Biochemist: The target is a Pseudomonas polar amino acid transport system substrate-binding protein.

Target sequence: MSKPPRLLLSLLGALFCGASFAGRAPEPPQPLVKVGYYNSPPAIYADARGEARGSLVDLTRLLLHNAGYRVSFRELPSARLYAGLVDGSIDIWPGSPGKPNLQDQTLEANEQLAEISLNLYYRPGSPTPAFPRDLAARDVILITGYTYWPQINAALQDPALQLRQHRTSTHTAALLMLDRGRGDFLLDYDQSVNQAAKELGIAAPPSVQLVRVPIKFIISARSANAQKLRDDLDRVYRALRATGADLQLRKE

Starting minibinder: DDDELTPEEQELVDYALQDFNKNDYDQYIRQYGGNLSPEEKARIQEEFQREFRRYMRRQARRARRNGRRLTQLQVGLLAEFFFLRFMRRR

Modelled complex:
Amino acid sequence: MSKPPRLLLSLLGALFCGASFAGRAPEPPQPLVKVGYYNSPPAIYADARGEARGSLVDLTRLLLHNAGYRVSFRELPSARLYAGLVDGSIDIWPGSPGKPNLQDQTLEANEQLAEISLNLYYRPGSPTPAFPRDLAARDVILITGYTYWPQINAALQDPALQLRQHRTSTHTAALLMLDRGRGDFLLDYDQSVNQAAKELGIAAPPSVQLVRVPIKFIISARSANAQKLRDDLDRVYRALRATGADLQLRKE
Amino acid sequence: DDDELTPEEQELVDYALQDFNKNDYDQYIRQYGGNLSPEEKARIQEEFQREFRRYMRRQARRARRNGRRLTQLQVGLLAEFFFLRFMRRR
């Protein structure tokens, strides 16, 4: 049963042929799962036409389809995404656990889809920085709209450090700023910087790892049948992984 | 021989390809295939099916050597997963 929910629905439809209907019963609609995300290329982002793209989108769609769901993707700024998970207007986010205000409002699938790293990048030849001490009076490049964890935010907001923040909307612009000396550090994720470096034709700069970030399905507790959705996603992911398929999402 | 699909494995692969072609191919080819002509789509589909069958011979042999049987769900997942990777390599 390559797609058990679709197969089961097809078999159920065939089993109803002897019913009192004048014709065949319509196939029941598969439930819709609303996936929310904010841009985090290359794994998950909206293209120029607004269509969801990336290896994490592909994996999410593949898993949900084989679990018997229809799927839609909606790009949202991170604050609106979190509010949508809390109020149930978004069913699922393939994202990072541990965001404040989500822990009692969401379920987490058990299977880890990927692991990414939040790093502090610096130019080659500079001393390896100590976080947060060496940010003092320095220029830190950030991606517009990104939020972090309390220990990172505490450093960025610490008035005693007197650091200066420079936000830019793309990872390639951010990396180019660092490379050209228009900031001292870049705070960004390893997969995005690696992709940006590849696009620019330069080596990825040196970094220190600040946070190891597991990527999991984060499911609204207000989603209809939230626990079933979690269990279905875990089951289907485990089945795929057990085949030995190479699930490295950063290989695109 | 050990390099061939068993009749049961052949049924799983045939079903997975039929199901993929019916339910998923047009969506994925639109997403990743751009503005391909009908002839190009047909050629890609044939090439995909041939390459997927070759891939599945290896996967089925590996499963048998480890005392496992591939399930219908797994073969369906592999068809979609393999197609996505197949299209990215193009």
């Amino acid at each position: 049963m390559s797609k058990p929910p679709r197969l089961l629905l097809s078999l159920l439809g065939a089993l109803f042929c002897g019913a009192s209907f004048a014709g065949r019963a319509p196939e029941p609609p598969q439930p819709l799962v609303k996936v929310g995300y904010y841009n985090s290329p290359p794994a998950i982002y909206a293209d120029a036409r607004g269509e969801a793209r990336g290896s994490l989108v592909d994996l999410t769609r593949l898993l949900l389809h084989n679990a018997g769901y229809r799927v839609s993707f909606r790009e949202l700024p991170s604050a609106r995404l979190y509010a949508g998970l809390v109020d149930g207007s978004i069913d699922i986010w393939p994202g990072s656990p541990g965001k404040p205000n989500l822990q009692d409002q969401t379920l987490e699938a058990n299977e880890q889809l990927a692991e990414i790293s939040l790093n502090l990048y610096y130019r080659p030849g500079s001393p390896t920085p100590a976080f947060p001490r060496d940010l003092a009076a320095r220029d830190v490049i950030l991606i517009t709209g990104y939020t972090y964890w309390p220990q990172i935010n505490a450093a960025l907001q610490d008035p005693a450090l007197q650091l200066r923040q420079h936000r830019t909307s793309t990872h390639t612009a951010a990396l180019l700023m660092l490379d050209r000396g228009r900031g001292d550090f870049l705070l960004d994720y390893d997969q995005s910087v690696n992709q940006a470096a590849k696009e620019l034709g330069i080596a990825a700069p040196p970094s220190v790892q600040l946070v190891r970030v597991p990527i999991k399905f984060i499911i609204s507790a207000r989603s209809a049948n939230a626990q079933k959705l979690r269990d279905d996603l875990d089951r289907v992911y485990r089945a795929l992984r057990a085949t030995g398929a190479d699930l490295q999402l950063r290989k695109e | 021989d050990d390099d061939e699909l068993t009749p049961e494995e052949q049924e799983l692969v045939d079903y997975a390809l039929q199901d993929f072609n019916k339910n998923d191919y047009d969506q994925y080819i639109r997403q990743y295939g751009g503005n391909l002509s009908p002839e190009e789509k047909a050629r890609i589909q044939e090439e995909f099916q041939r390459e997927f069958r070759r891939y599945m011979r290896r996967q089925a042999r590996r499963a048998r050597r480890n005392g496992r049987r591939l399930t219908q769900l797994q073969v369906g997942l592999l068809a979609e997963f393999f197609f996505l990777r197949f299209m990215r390599r193009r």

All structures and effects of substitutions are inferred by computation, not measured.

Would a variant with L to I at position 78 and R to K at position 85 be expected to outcompete the starting design?

Structural biologist: No, it would plausibly lose by a wide margin. Both sites are in the binder's third helix. I78 lies against target T243, as the leucine does. Binder R85 only grazes target D246, whereas K85 sits near target R250. Repulsion between those positive charges may hurt, as may isoleucine's poorer fit to a helix, but the effects cannot be separated.

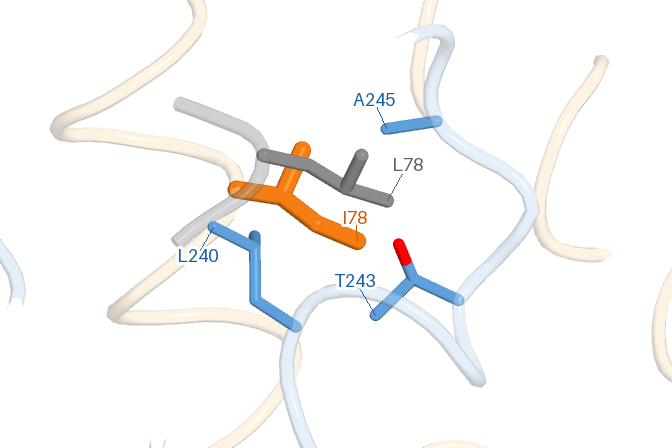
L to I at position 78 beside target L240, T243 and A245, with the old side chain gray, the new one orange and target residues blue. Each close-up shows one of several predicted models, with close polar atoms joined by dashes; only those that persist from model to model count as bonds in the text.

Biochemist: Is predicted binding preserved, improved or reduced following L to K at position 78 and L to S at position 84?

Structural biologist: Greatly reduced, and the binder has no reliable placement. In the starting design, these leucines rest on target T243 and D58, respectively. Adding a charge at one site and shrinking the other probably weakens the helix's nonpolar face.

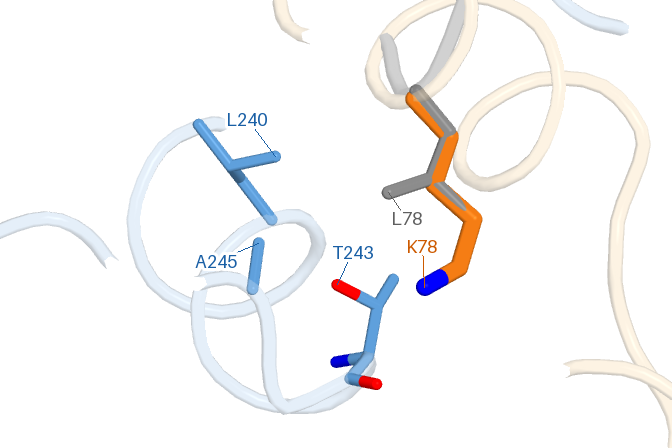
L to K at position 78, overlaid on the earlier pose, with target L240, T243 and A245.

Biochemist: Do L to G at position 77, L to F at position 78 and R to S at position 88 improve modelled recognition?

Structural biologist: No, predicted recognition worsens sharply, and the pose is uncertain. Binder L77 nestles among target L62, N66, V236, A239 and L240, a largely hydrophobic patch that glycine cannot fill. Serine cannot reproduce binder R88's salt bridge to target D58, and F78 brings extra bulk where leucine meets T243. Any of these could contribute.

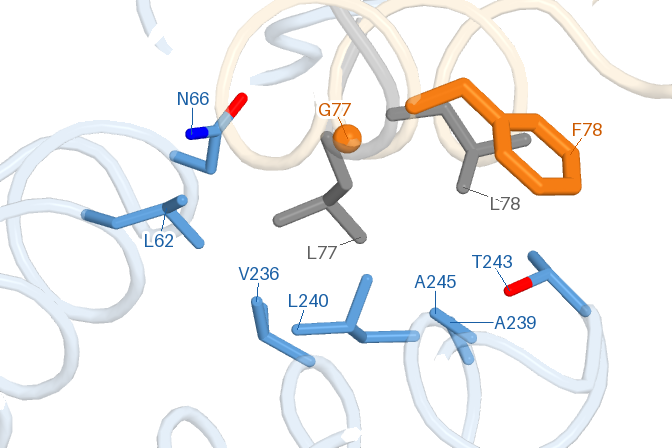
L to G at position 77 and L to F at position 78, overlaid on the earlier pose, with target residues including L62, L240 and T243.

Biochemist: Is predicted binding worse or better with Y to I at position 15, Q to L at position 31 and Q to M at position 74?

Structural biologist: Much worse, with no dependable pose. Binder Y15 has no consistent target contact, but Q31, also in the first helix, hydrogen-bonds to the backbone of target A52. Binder Q74, in the third, does likewise with A239 and leans on T243. Leucine and methionine lack the amide for those bonds, which may explain the loss.

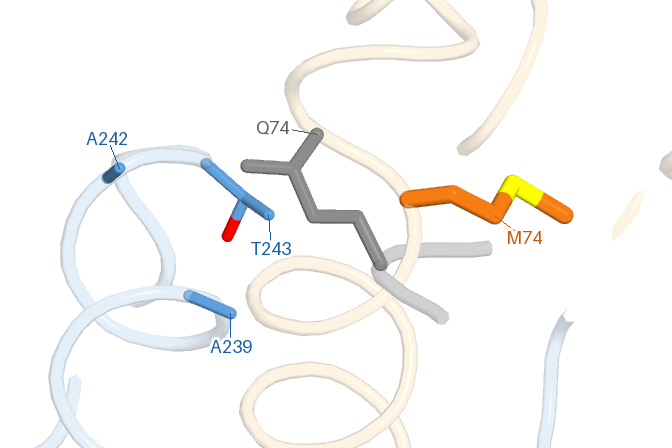
Q to M at position 74, overlaid on the earlier pose, with target A239, A242 and T243.

Biochemist: Would A to H at position 16 with L to W at position 77 be expected to outcompete the starting design?

Structural biologist: No, it would plausibly fall far behind, and its placement is unresolved. Binder A16 makes no lasting target contact, so suspicion falls on tryptophan being too large for L77's patch, although histidine could also disturb the binder's fold.

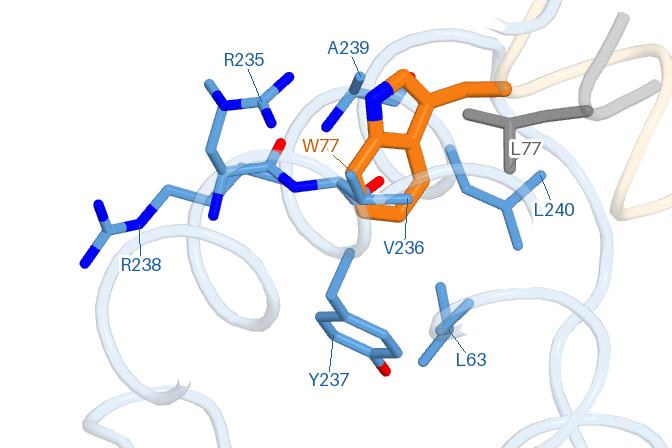
L to W at position 77, overlaid on the earlier pose, with target residues including V236, A239 and L240.

Biochemist: Is modelled binding preserved, improved or reduced following Q to F at position 72, G to Q at position 76 and F to E at position 81?

Structural biologist: Reduced in the prediction, and the binder shifts. Binder Q72's contacts with target M1 and S2 give way to F72 against P100. Position 76 goes from brushing target N66 to resting on Y82. Binder F81 covers target A245 and L247, while E81 finds no steady partner, perhaps because a charge suits that nonpolar surface poorly.

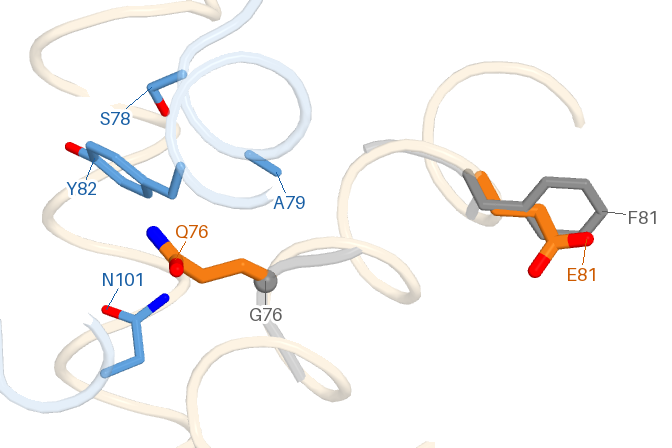
F to E at position 81 and G to Q at position 76, with the old binder overlaid on the new pose, near target S78, A79, Y82 and N101.

Biochemist: Do Q to E at position 72 and L to S at position 77 improve predicted recognition?

Structural biologist: No, it is predicted to worsen greatly, with no trustworthy pose. Small, polar serine seems a poor replacement in L77's hydrophobic patch. Glutamate may also disrupt binder Q72's hydrogen bond to the backbone of target M1.

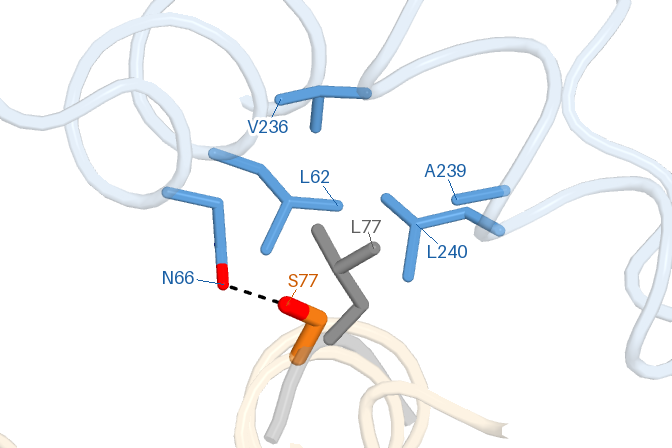
L to S at position 77, with target L62, N66, V236, A239 and L240.

Biochemist: Is predicted binding worse or better with D to Q at position 19, F to I at position 81 and L to F at position 84?

Structural biologist: Neither; it comes out about the same, though in a different pose. Binder position 19 trades a salt bridge with target K3 for contact with F21. I81 meets target L62 and L249 instead of A245 and L247, and F84 loses the leucine's contact with D58. New hydrophobic contacts may offset the losses. The starting design remains the best so far.

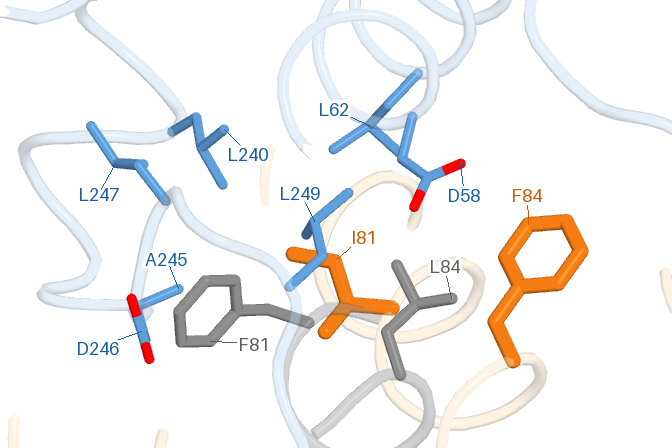
F to I at position 81 and L to F at position 84, with target residues including D58, L62 and L249.

Biochemist: Would R to Y at position 62, L to I at position 77 and E to I at position 80 be expected to outcompete it?

Structural biologist: No, that variant would plausibly lose heavily, and it has no settled position on the target. Binder R62, in the second helix, only skims target T243 and G244. Binder E80 lies on target L62 and hydrogen-bonds to N66, a bond isoleucine's side chain cannot make. Even isoleucine may be the wrong shape at position 77, though this variant does not isolate it.

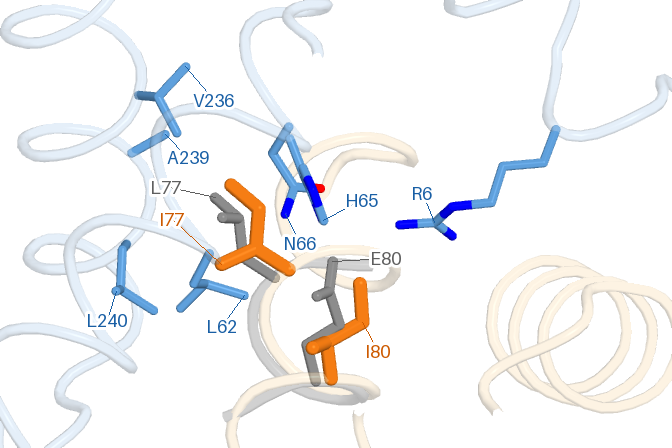
L to I at position 77 and E to I at position 80, with target residues including L62, N66 and V236.

Biochemist: Is predicted binding preserved, improved or reduced following D to F at position 24 and D to Q at position 26?

Structural biologist: Improved, making this the best design so far, and both substitutions carry forward. In the first helix, binder D24's salt bridges to target K3 and R6 give way to F24 lying against H65. Ring packing may be worth more than exposed charge pairs here. Position 26 has no steady target contact either way, but removing its charge could also help.

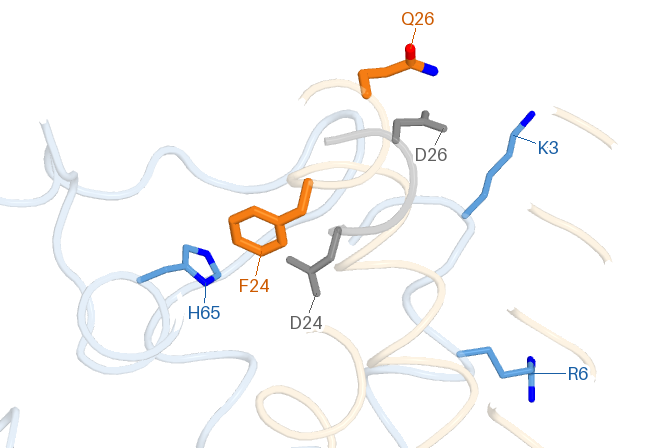
D to F at position 24 and D to Q at position 26, with target K3, R6 and H65.

Biochemist: On that design, do F to L at position 24, Y to N at position 28 and Y to I at position 32 improve modelled recognition?

Structural biologist: No, predicted recognition worsens, and the pose moves. Binder L24 still reaches target H65, but N28 loses the tyrosine's packing on R61, and I32 loses the hydrogen bond to D58. Binder Q31 also leaves target R53. The first helix seems to benefit from its aromatic side chains, at least collectively.

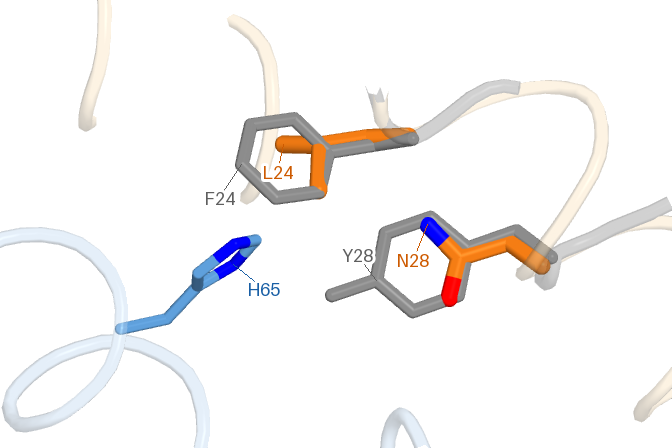
F to L at position 24 and Y to N at position 28, with the old binder overlaid on the new pose, near target H65.

Biochemist: Is predicted binding worse or better with F to Q at position 24 and Q to W at position 74?

Structural biologist: Far worse than the best design so far. Binder Q24 still touches target H65. W74 keeps contact with T243 but loses both the packing and the backbone hydrogen bond at A239. As the pose shifts, binder N23 reaches target H65, and Q27 and Q31 reach R61, while E80 loses a hydrogen bond to H65. The added contacts apparently cannot compensate.

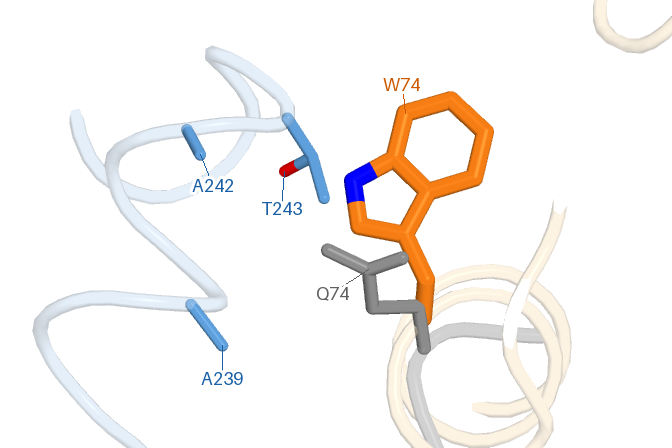
Q to W at position 74, with target A239, A242 and T243.

Biochemist: Would I to M at position 29, Q to R at position 59 and E to T at position 80 be expected to outcompete the best design so far?

Structural biologist: Yes, plausibly, and all three carry forward. Binder Q59, in the second helix, hardly reaches target T243, while the longer arginine lies against it and hydrogen-bonds to its backbone. T80 keeps the contact with target L62 and the bond to N66, but drops the one to H65. Position 29 has no steady target contact before or after. In the shifted pose, binder D19 bonds to target H65, F24 meets R61, and Q31 leaves R53 to bond with R61. No single substitution can take the credit.

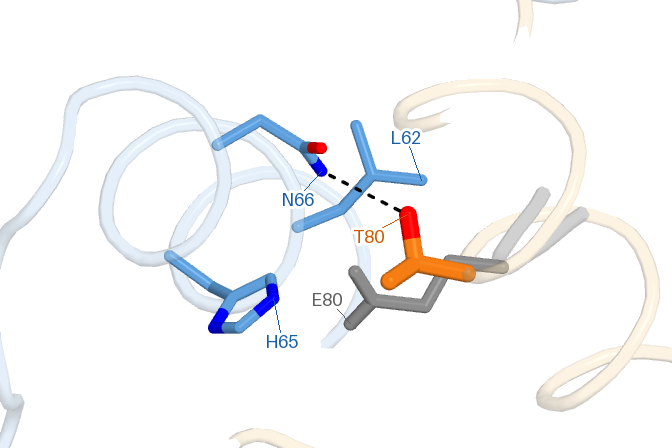
E to T at position 80, with target L62, H65 and N66.

Biochemist: Is predicted binding preserved, improved or reduced following Q to R at position 10, Y to R at position 25 and T to D at position 71?

Structural biologist: Greatly reduced. None of these binder positions, two in the first helix and one in a loop, consistently touches the target before or after, so the contacts do not explain it.

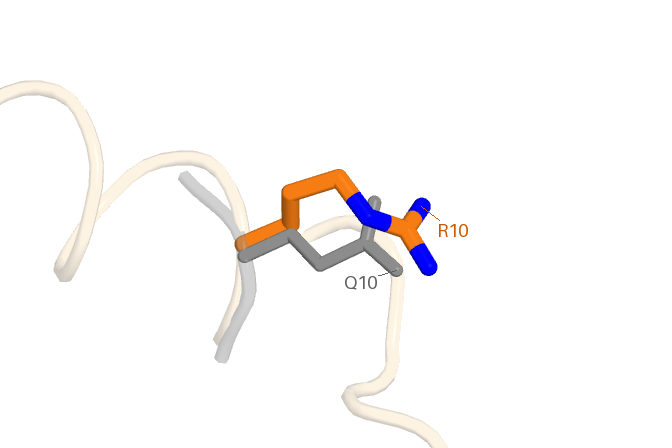
Q to R at position 10, with no target residue close enough to be drawn.

Biochemist: Which design is best overall?

Structural biologist: The one carrying F24, Q26, M29, R59 and T80. It is predicted to bind far better than the start, with a confidently modelled interface.

Final sequence: DDDELTPEEQELVDYALQDFNKNFYQQYMRQYGGNLSPEEKARIQEEFQREFRRYMRRRARRARRNGRRLTQLQVGLLATFFFLRFMRRR

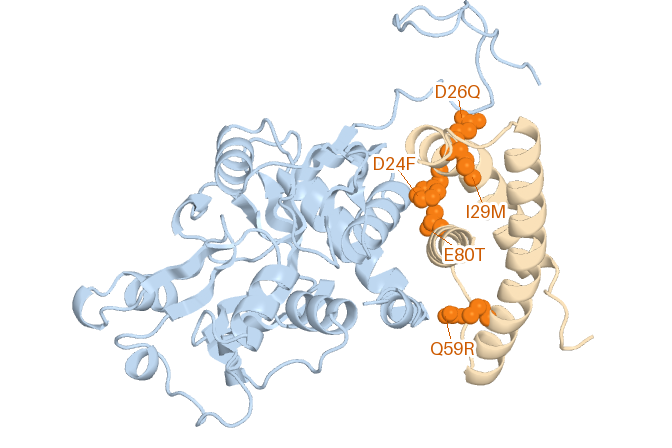
The final complex, with the target pale blue, the binder pale orange and side chains that differ from the start as orange spheres.

Biochemist: What does this target want from a binder?

Structural biologist: The predictions favor a largely hydrophobic third helix: binder L73 and L77 against target V236 and A239, L78 on T243, F81 on A245 and L249, and L84 on L62 and D58. Polar side chains border it, with binder T80 bonding to target N66, R88 pairing with D58, and R59 and Q74 meeting T243. In the first helix they favor aromatic F24 and Y32 around target R61, with F24 also on H65, and hydrogen bonds from binder D19 to H65 and Q31 to R61.

They argue against replacing binder L77, L78 or Q74, putting a charge at position 81, or stripping the first helix of its aromatics. Every variant combines substitutions, so these preferences are inferences, and even positions away from the target cannot be assumed free to change.